A tryptophan sits in a loop just beyond a lysine-rich helical stretch of signal peptidase I from the DPANN group. This protein is the target, and the binder is a nanobody. Everything said here about binding, structures and outcomes alike, comes from computed predictions rather than measurement.

The target sequence is: MNKIISGNINNDIKNNPKKNGWFMGHFMNDNSPFKNSDFEIKWGNHKKGIIKPILGLNKTAKTMSILISGKVLIKFTEEKEVILSKQGDYVFWGAGIYHGSEALTDAVTLTIRWPSIPNDQELFKK

The starting nanobody is: QVQLQESGGGLVQPGGSLRLSCAASGDIFRYYNMGWYRQAPGHQRELVAVKTINDDTGYTESVKGRFTISRDNARKMVYLQMNSLKPEDTAVYYCNAWLDDSSPNDAPDGDYWGQGTQVTVSS

This is the structural model for those sequences.
Amino acid sequence: MNKIISGNINNDIKNNPKKNGWFMGHFMNDNSPFKNSDFEIKWGNHKKGIIKPILGLNKTAKTMSILISGKVLIKFTEEKEVILSKQGDYVFWGAGIYHGSEALTDAVTLTIRWPSIPNDQELFKK
Amino acid sequence: QVQLQESGGGLVQPGGSLRLSCAASGDIFRYYNMGWYRQAPGHQRELVAVKTINDDTGYTESVKGRFTISRDNARKMVYLQMNSLKPEDTAVYYCNAWLDDSSPNDAPDGDYWGQGTQVTVSS
Repeated sequence: MNKIISGNINNDIKNNPKKNGWFMGHFMNDNSPFKNSDFEIKWGNHKKGIIKPILGLNKTAKTMSILISGKVLIKFTEEKEVILSKQGDYVFWGAGIYHGSEALTDAVTLTIRWPSIPNDQELFKK
Repeated sequence: QVQLQESGGGLVQPGGSLRLSCAASGDIFRYYNMGWYRQAPGHQRELVAVKTINDDTGYTESVKGRFTISRDNARKMVYLQMNSLKPEDTAVYYCNAWLDDSSPNDAPDGDYWGQGTQVTVSS
């Protein structure tokens, strides 16, 4: 049975804030048409000045982050940073790459990771 | 790593108020999203309120307008102000922290829970 669904992601985030902007992937309920293992997607709302330090990597998944609005700095090392400043600007990174970010303005990003598999994150501990 | 400790629970009459506090430790506390959950006997643990690192808030429908979550990053504290309490609010309340980049249901090192504080609303 094919299903047609429409909605607003910001409303979905407010109604299920623990998912933290993730709205597609392996972690969706079994009956959700958004459940899948091929990819996961996050709608990220960032307040100006929020810094996410370089703390984690994905062991197997690849990531693309796309700017919807605002300005975001994506950090990989002290010398490798990418500024996303125009709608549609993006950065891609492969598995095993530590990353962080800083919101230079209020900003919105769409982030895609693939594949969507449980327990793929590793945090820097030492 | 973050360690969490709740306080402020107790016995209160319907219509009353309580303020729960969650003290956190750890050198990276400000990078965590914070939330309150509750669990009544015979029920699954349910989300009550969330305060993200971006200062966004969310509440489960049954507490909207009655409960307020707040956080103080300098003091490493999270609060839940509970007003107009009802018998249905009786539960153990848990403070929770998780990193912003974590996918749901990834149980990584960055998903921490306190031990809980009892709230009882009875006449």

Residues are numbered sequentially along each chain, not by an antibody scheme. Mutations are always in the binder, and each variant is built on the working design, the best so far.

The first variant combines G58F in CDR2 with S102L in CDR3. The starting nanobody cannot be placed reliably on the target, so neither old residue has known partners. The pair is predicted to produce much tighter binding, and this becomes the working design. F58 rests against target N15 and P17, while the L102 backbone hydrogen-bonds to target N20 and W22. An aromatic ring suits proline's nonpolar face, which may help to anchor the binder.

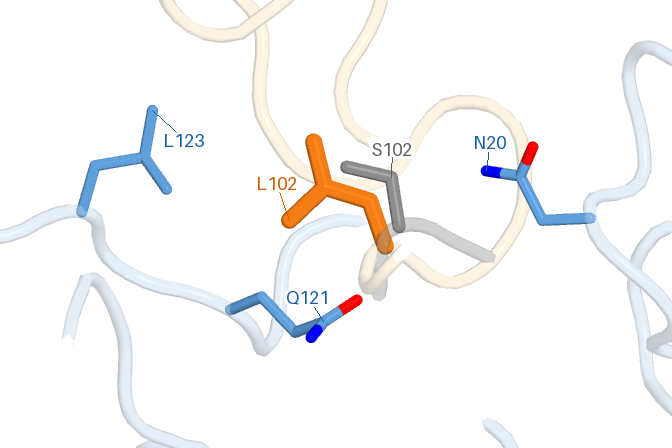
S102L near target N20, Q121 and L123, with the old side chain gray, the new one orange and target residues blue. Only one of the repeated predictions is pictured each time, with dashes for its possible hydrogen bonds; some don't hold up in repeat predictions, and the text doesn't count them.

D101Q, S103V and D109E all lie in CDR3. D101 forms a salt bridge with target K52, S103 hydrogen-bonds to target E40 and Q121, and D109 grazes target L123. Following these mutations, the target is expected to be bound better, and all are carried forward. Q101 stays against K52 and hydrogen-bonds to the target P53 backbone, while E109 changes little. V103 nestles among target W22, F27, E40 and Q121, plausibly covering aromatic surface that serine leaves exposed.

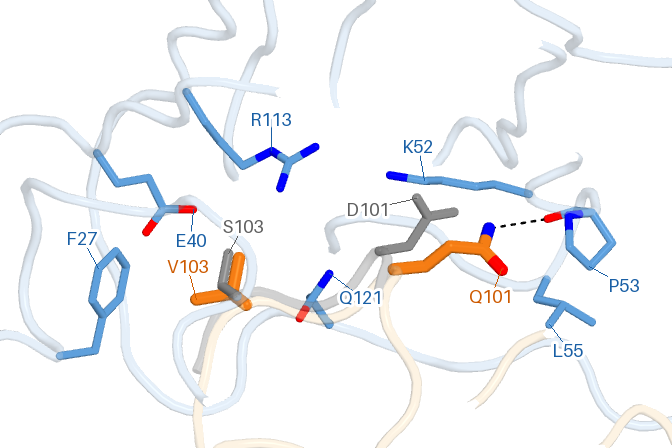
S103V and D101Q with target F27, E40, K52, P53 and Q121.

Q101M and D106S alter CDR3 residues that hydrogen-bond to the target backbone, at P53 and N119 respectively. Should the binder carry both, its predicted affinity falls. M101 moves onto target L55, and S106 bonds to target Q121. These new contacts apparently do not repay the loss of the old ones.

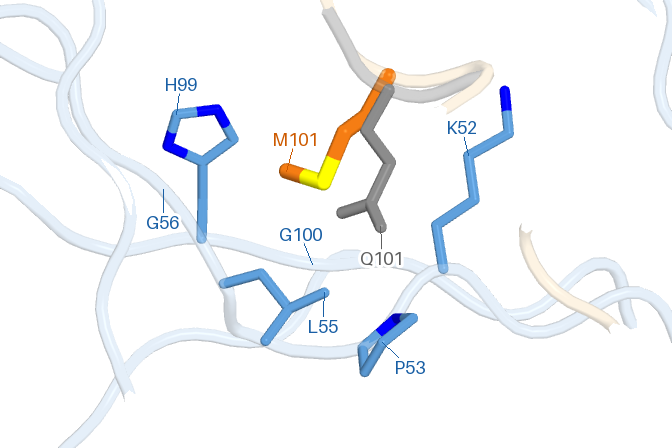
Q101M with target K52, P53 and L55.

W98D and N105I come next in CDR3. W98 lies against target K18 and hydrogen-bonds to target N20, whereas N105 only brushes target F27. This variant's computed affinity is far lower than the working design's, and no reliable complex emerges. Aspartate could pair with lysine, but it cannot cover the lysine's hydrocarbon stem as tryptophan does, a likely cost.

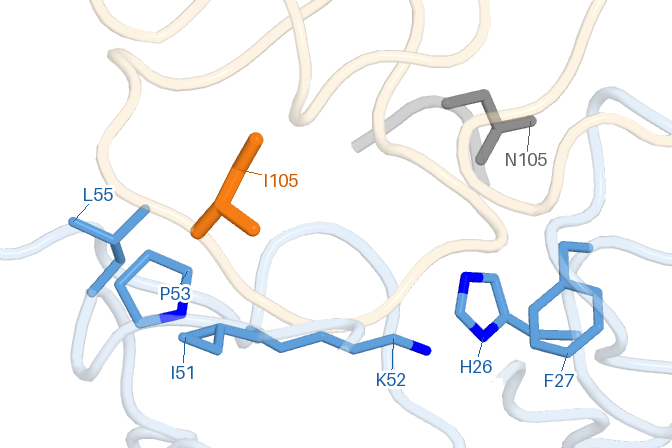
N105I, laid onto the earlier design's pose, near target H26 and F27.

Y31R in CDR1 accompanies L99R and L102Y. Y31 contacts target P53. Both leucines touch target L123 and bond through their backbones to target N20, and L99 also reaches target L55. With these mutations in place, the target is predicted to be engaged far worse, and the binder's position becomes uncertain. Arginines probably suit these nonpolar partners poorly, especially amid so many lysines.

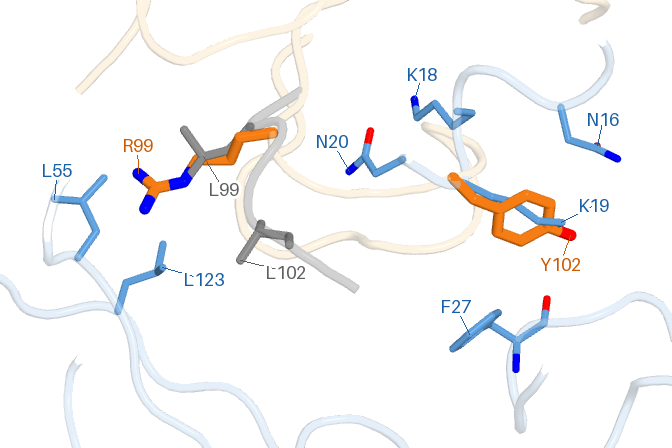
L102Y and L99R, laid onto the earlier design's pose, with target N20, L55 and L123.

N54Q lengthens a CDR2 residue that hydrogen-bonds to the backbone of target N45 and K47, while L102D puts a charge beside target N20 and L123. This variant, set against the working design, is a weaker binder in the model. Q54 keeps its bonds, but D102 loses both partners, and binder V103 loses its backbone bond to target Q121. The disturbance in CDR3 seems the likelier cause.

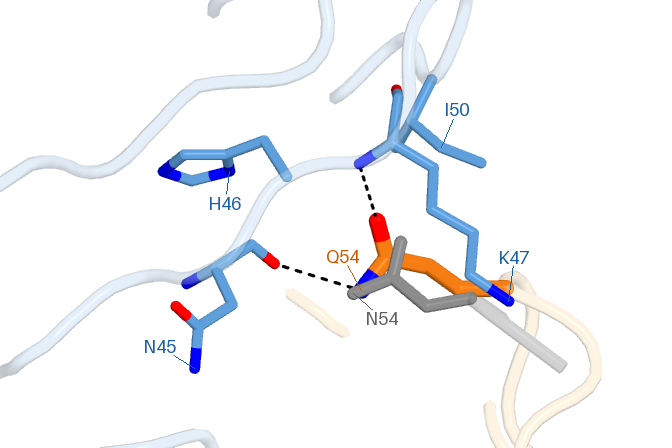
N54Q with target N45, H46, K47 and I50.

V103S and P104L change neighbouring residues that both lie on target W22 and F27, with P104 also touching target K19. Together they produce much looser predicted binding. The pose shifts, S103 makes only glancing contacts, and L104 settles against target K18 and K19. Losing cover over the aromatic rings, along with proline's stiffness, would explain this.

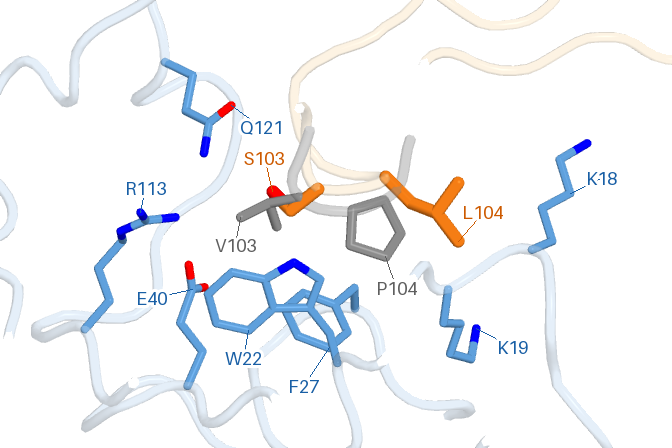
V103S and P104L with target K18, K19, W22 and F27.

Q101D restores aspartate where glutamine contacts target K52 and P53, and L102I reshapes the residue beside target N20 and L123. Following both, the target is expected to be bound worse. D101 gains salt bridges to target K42 and K52, while I102 bonds through its backbone to target N20 and W22 but leaves L123. The contacts offer no clear explanation.

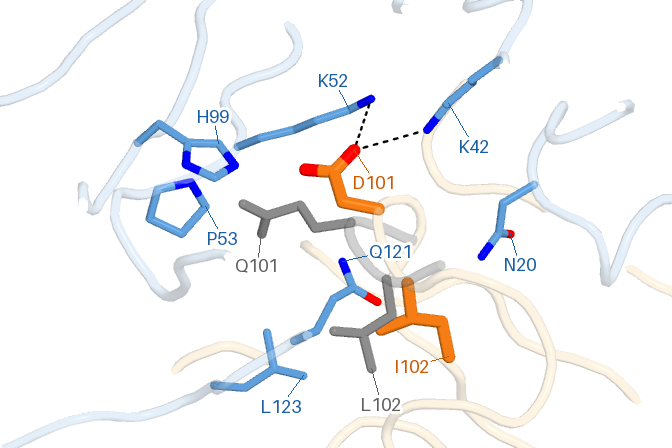
Q101D and L102I with target N20, K42, K52 and L123.

P104Q replaces the proline lying on target K19, W22 and F27, and E109W enlarges a residue that skims target L123. Should the binder carry these, its modelled affinity falls sharply. W109 now sits against L123, but Q104 contacts only target K18. Again a replacement for proline abandons the aromatic pair, which probably outweighs any gain.

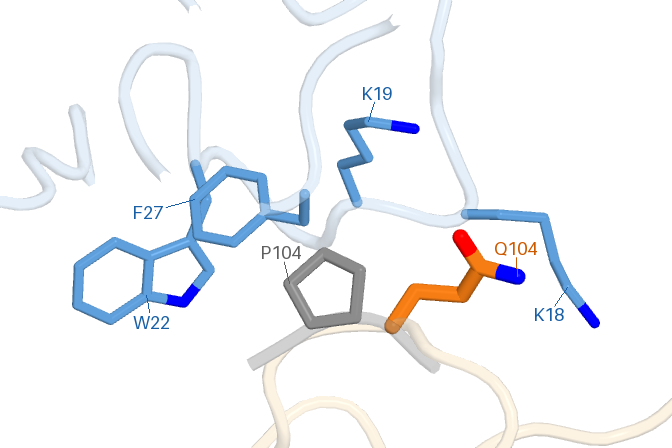
P104Q with target K18, K19, W22 and F27.

Q101Y, D106S and D111E alter CDR3 residues that meet target K52 and P53, the N119 backbone, and K18, respectively. The variant's predicted affinity is lower than the working design's. E111 preserves the salt bridge to K18, Y101 moves to target L55 and G56, and S106 turns to target Q121. As with the methionine variant, leaving K52 and N119 may be the cost.

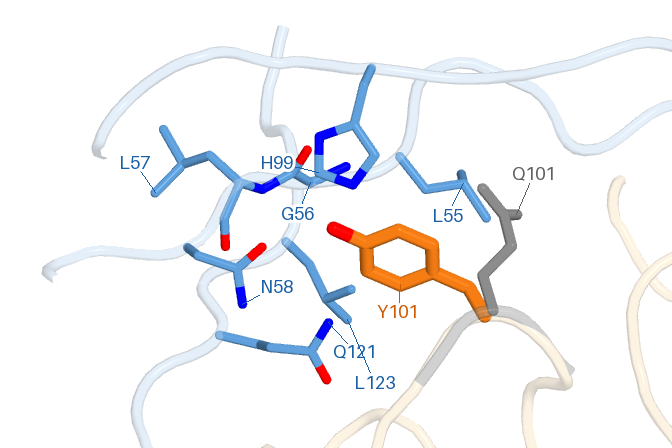
Q101Y with target L55, G56 and L57.

Y31T and F58A remove aromatic rings that rest on target prolines, Y31 on P53 and F58 on P17, beside N15. With both in place, the target is engaged far worse in the prediction, and no dependable binding arrangement is found. Small side chains presumably cannot replace that broad contact, though the two losses cannot be separated.

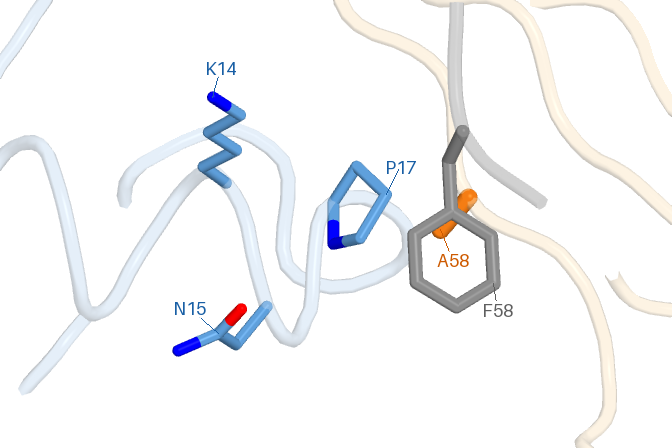
F58A with target K14, N15 and P17.

F58H changes the ring on target N15 and P17, while L99F and L102V change the leucines at target N20 and L123. Set against the working design, this variant is a weaker predicted binder. F99 and V102 retain their predecessors' contacts, but H58 moves to target K14. The smaller, more polar ring may suit the proline less well.

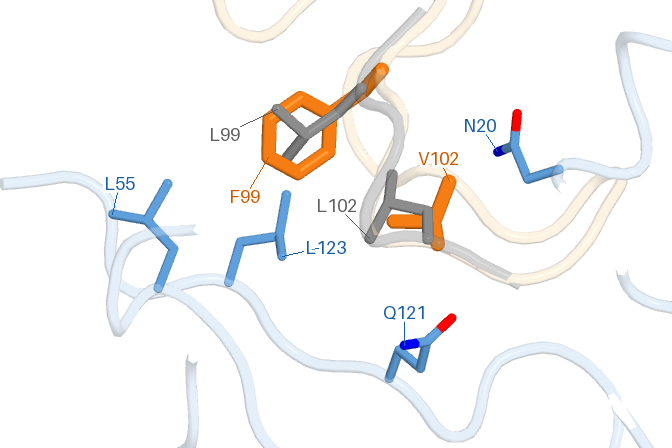
L102V and L99F with target N20, L55, Q121 and L123.

D100H and D106M remove acids from CDR3. D100 bonds through its backbone to target N20 and forms a salt bridge with target K52, while D106 hydrogen-bonds to the target N119 backbone. The pair produces much looser computed binding, with no trustworthy placement of the binder. Neither replacement offers a carboxylate, which probably matters on this lysine-rich surface.

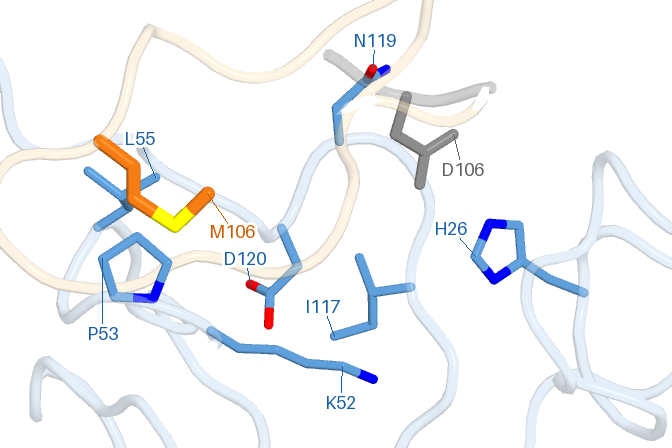
D106M, laid onto the earlier design's pose, near target I117, N119 and D120.

Y32L changes a CDR1 residue with no persistent target contact, and Q101D again replaces the glutamine at target K52 and P53. Following these mutations, the target is predicted to be bound better, and both enter the working design. D101 stays against K52 and bonds through its backbone to target Q121, while binder D100 gains a salt bridge to target K42. L32 still has no lasting partner, so any effect is probably indirect. Because Q101D also appears in a weaker variant, it cannot take the credit alone.

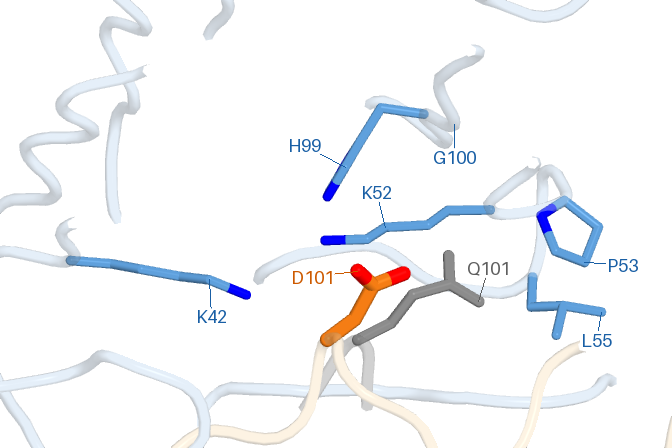
Q101D with target K42, K52 and P53.

V50G and F58Y alter CDR2 residues that both touch target P17, and L102F enlarges the residue whose backbone bonds to target N20 and W22. Should the binder carry all of them, its expected affinity falls. Y58 keeps its partners, but G50 loses P17. F102 reaches target Q121 and L123 while losing the W22 bond, and binder V103 makes less contact. Either the gap at position 50 or the bulk at 102 could be responsible.

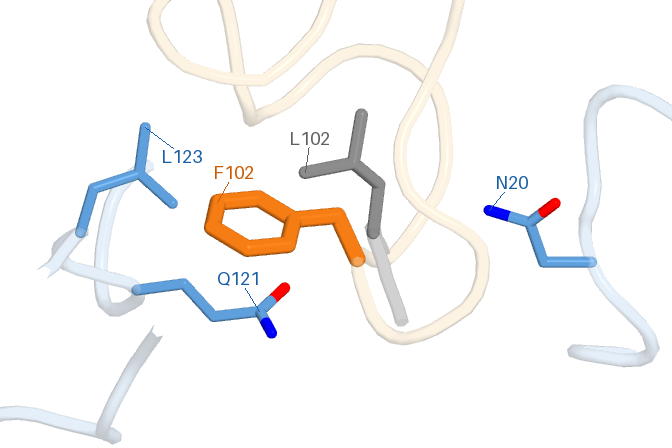
L102F with target N20, Q121 and L123.

V103P changes the valine among target W22, F27, E40 and Q121. It comes with N105K, at the edge of F27, and P108G, which has no regular target partner. This variant's modelled affinity is lower than the working design's. K105 gains contact with F27 and P103 still covers both rings, but the backbone bond to Q121 disappears. Proline lacks an amide hydrogen, which may account for that loss.

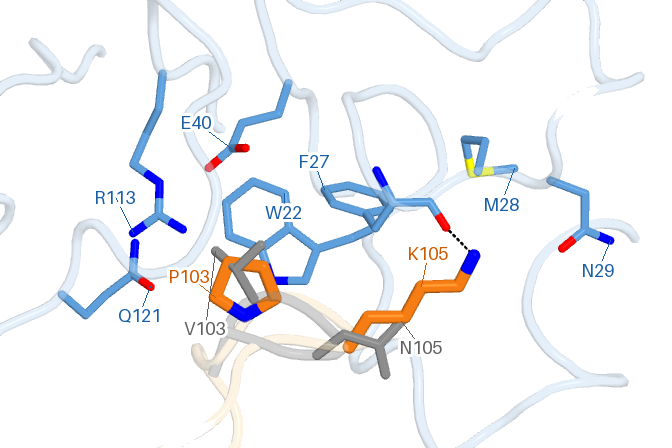
V103P and N105K with target W22, F27, E40 and Q121.

N96K, L99T and A107I also fall in CDR3. N96 hydrogen-bonds to target K18, L99 meets target N20 and L55, and A107 lightly touches target Q121 and L123. With these in place, the target is predicted to be engaged far worse, and the complex is no longer well defined. Lysine facing K18 would be repelled, and threonine offers L55 less nonpolar surface, so both are plausible causes.

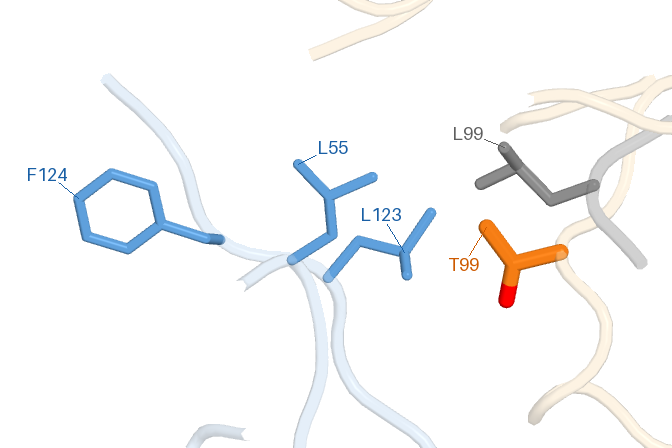
L99T with target L55, L123 and F124.

I28Q makes a CDR1 residue on target F124 polar, and V103I adds a carbon among target W22, F27, E40 and Q121. Set against the working design, this variant is a much weaker binder in the model. Q28 leaves F124. I103 keeps the rings and the backbone bond to Q121 but no longer fits against E40, and binder P104 slips from target K19 to K18. A lost nonpolar contact and a crowded pocket may both contribute.

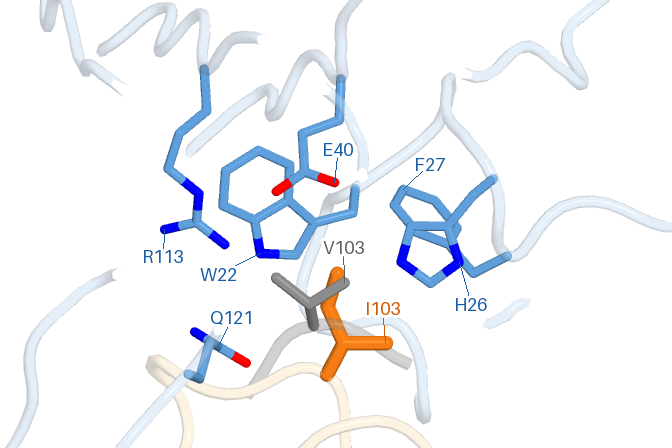
V103I with target W22, F27, E40 and Q121.

The best design overall is the one reached with Y32L and Q101D. It differs from the start by Y32L, G58F, S102L, S103V and D109E, with position 101 back to aspartate, and it is predicted to bind far better, through a well-defined interface.

Its sequence is: QVQLQESGGGLVQPGGSLRLSCAASGDIFRYLNMGWYRQAPGHQRELVAVKTINDDTFYTESVKGRFTISRDNARKMVYLQMNSLKPEDTAVYYCNAWLDDLVPNDAPEGDYWGQGTQVTVSS

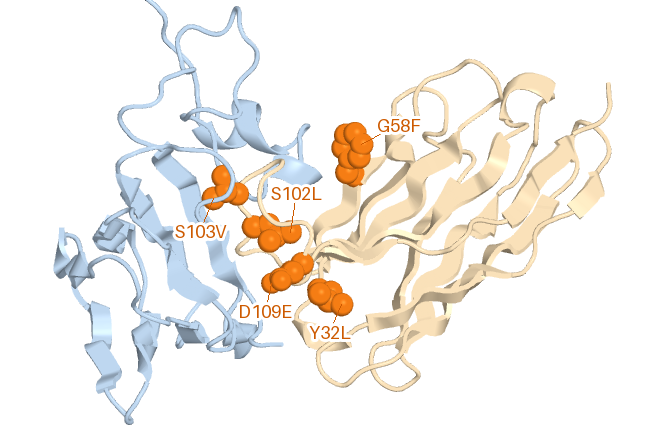
The whole final complex, with the target pale blue, the binder pale orange and side chains that differ from the start as orange spheres.

The predictions favor a binder whose CDR3 carries most of the interface, though no mutation is tested alone. Compact nonpolar V103 and rigid P104 cover target W22 and F27. The backbone of binder residues 99 to 103 hydrogen-bonds to target N20, W22, K42 and Q121, with leucine preferred at 99 and 102. Target lysines call for complementary partners: D100 for K42 and K52, and N96, W98 and D111 for K18. Binder D106 and N54 supply polar side chains for the target backbone.

Around this core, the predictions favor aromatic rings at binder positions 31 and 58 for target P53 and P17, and nonpolar I28 and V50 for target F124 and P17. They disfavor adding positive charge near the lysines, stripping acids from CDR3, shrinking the rings that rest on prolines, and replacing V103 or P104, even when a variant gains new contacts elsewhere.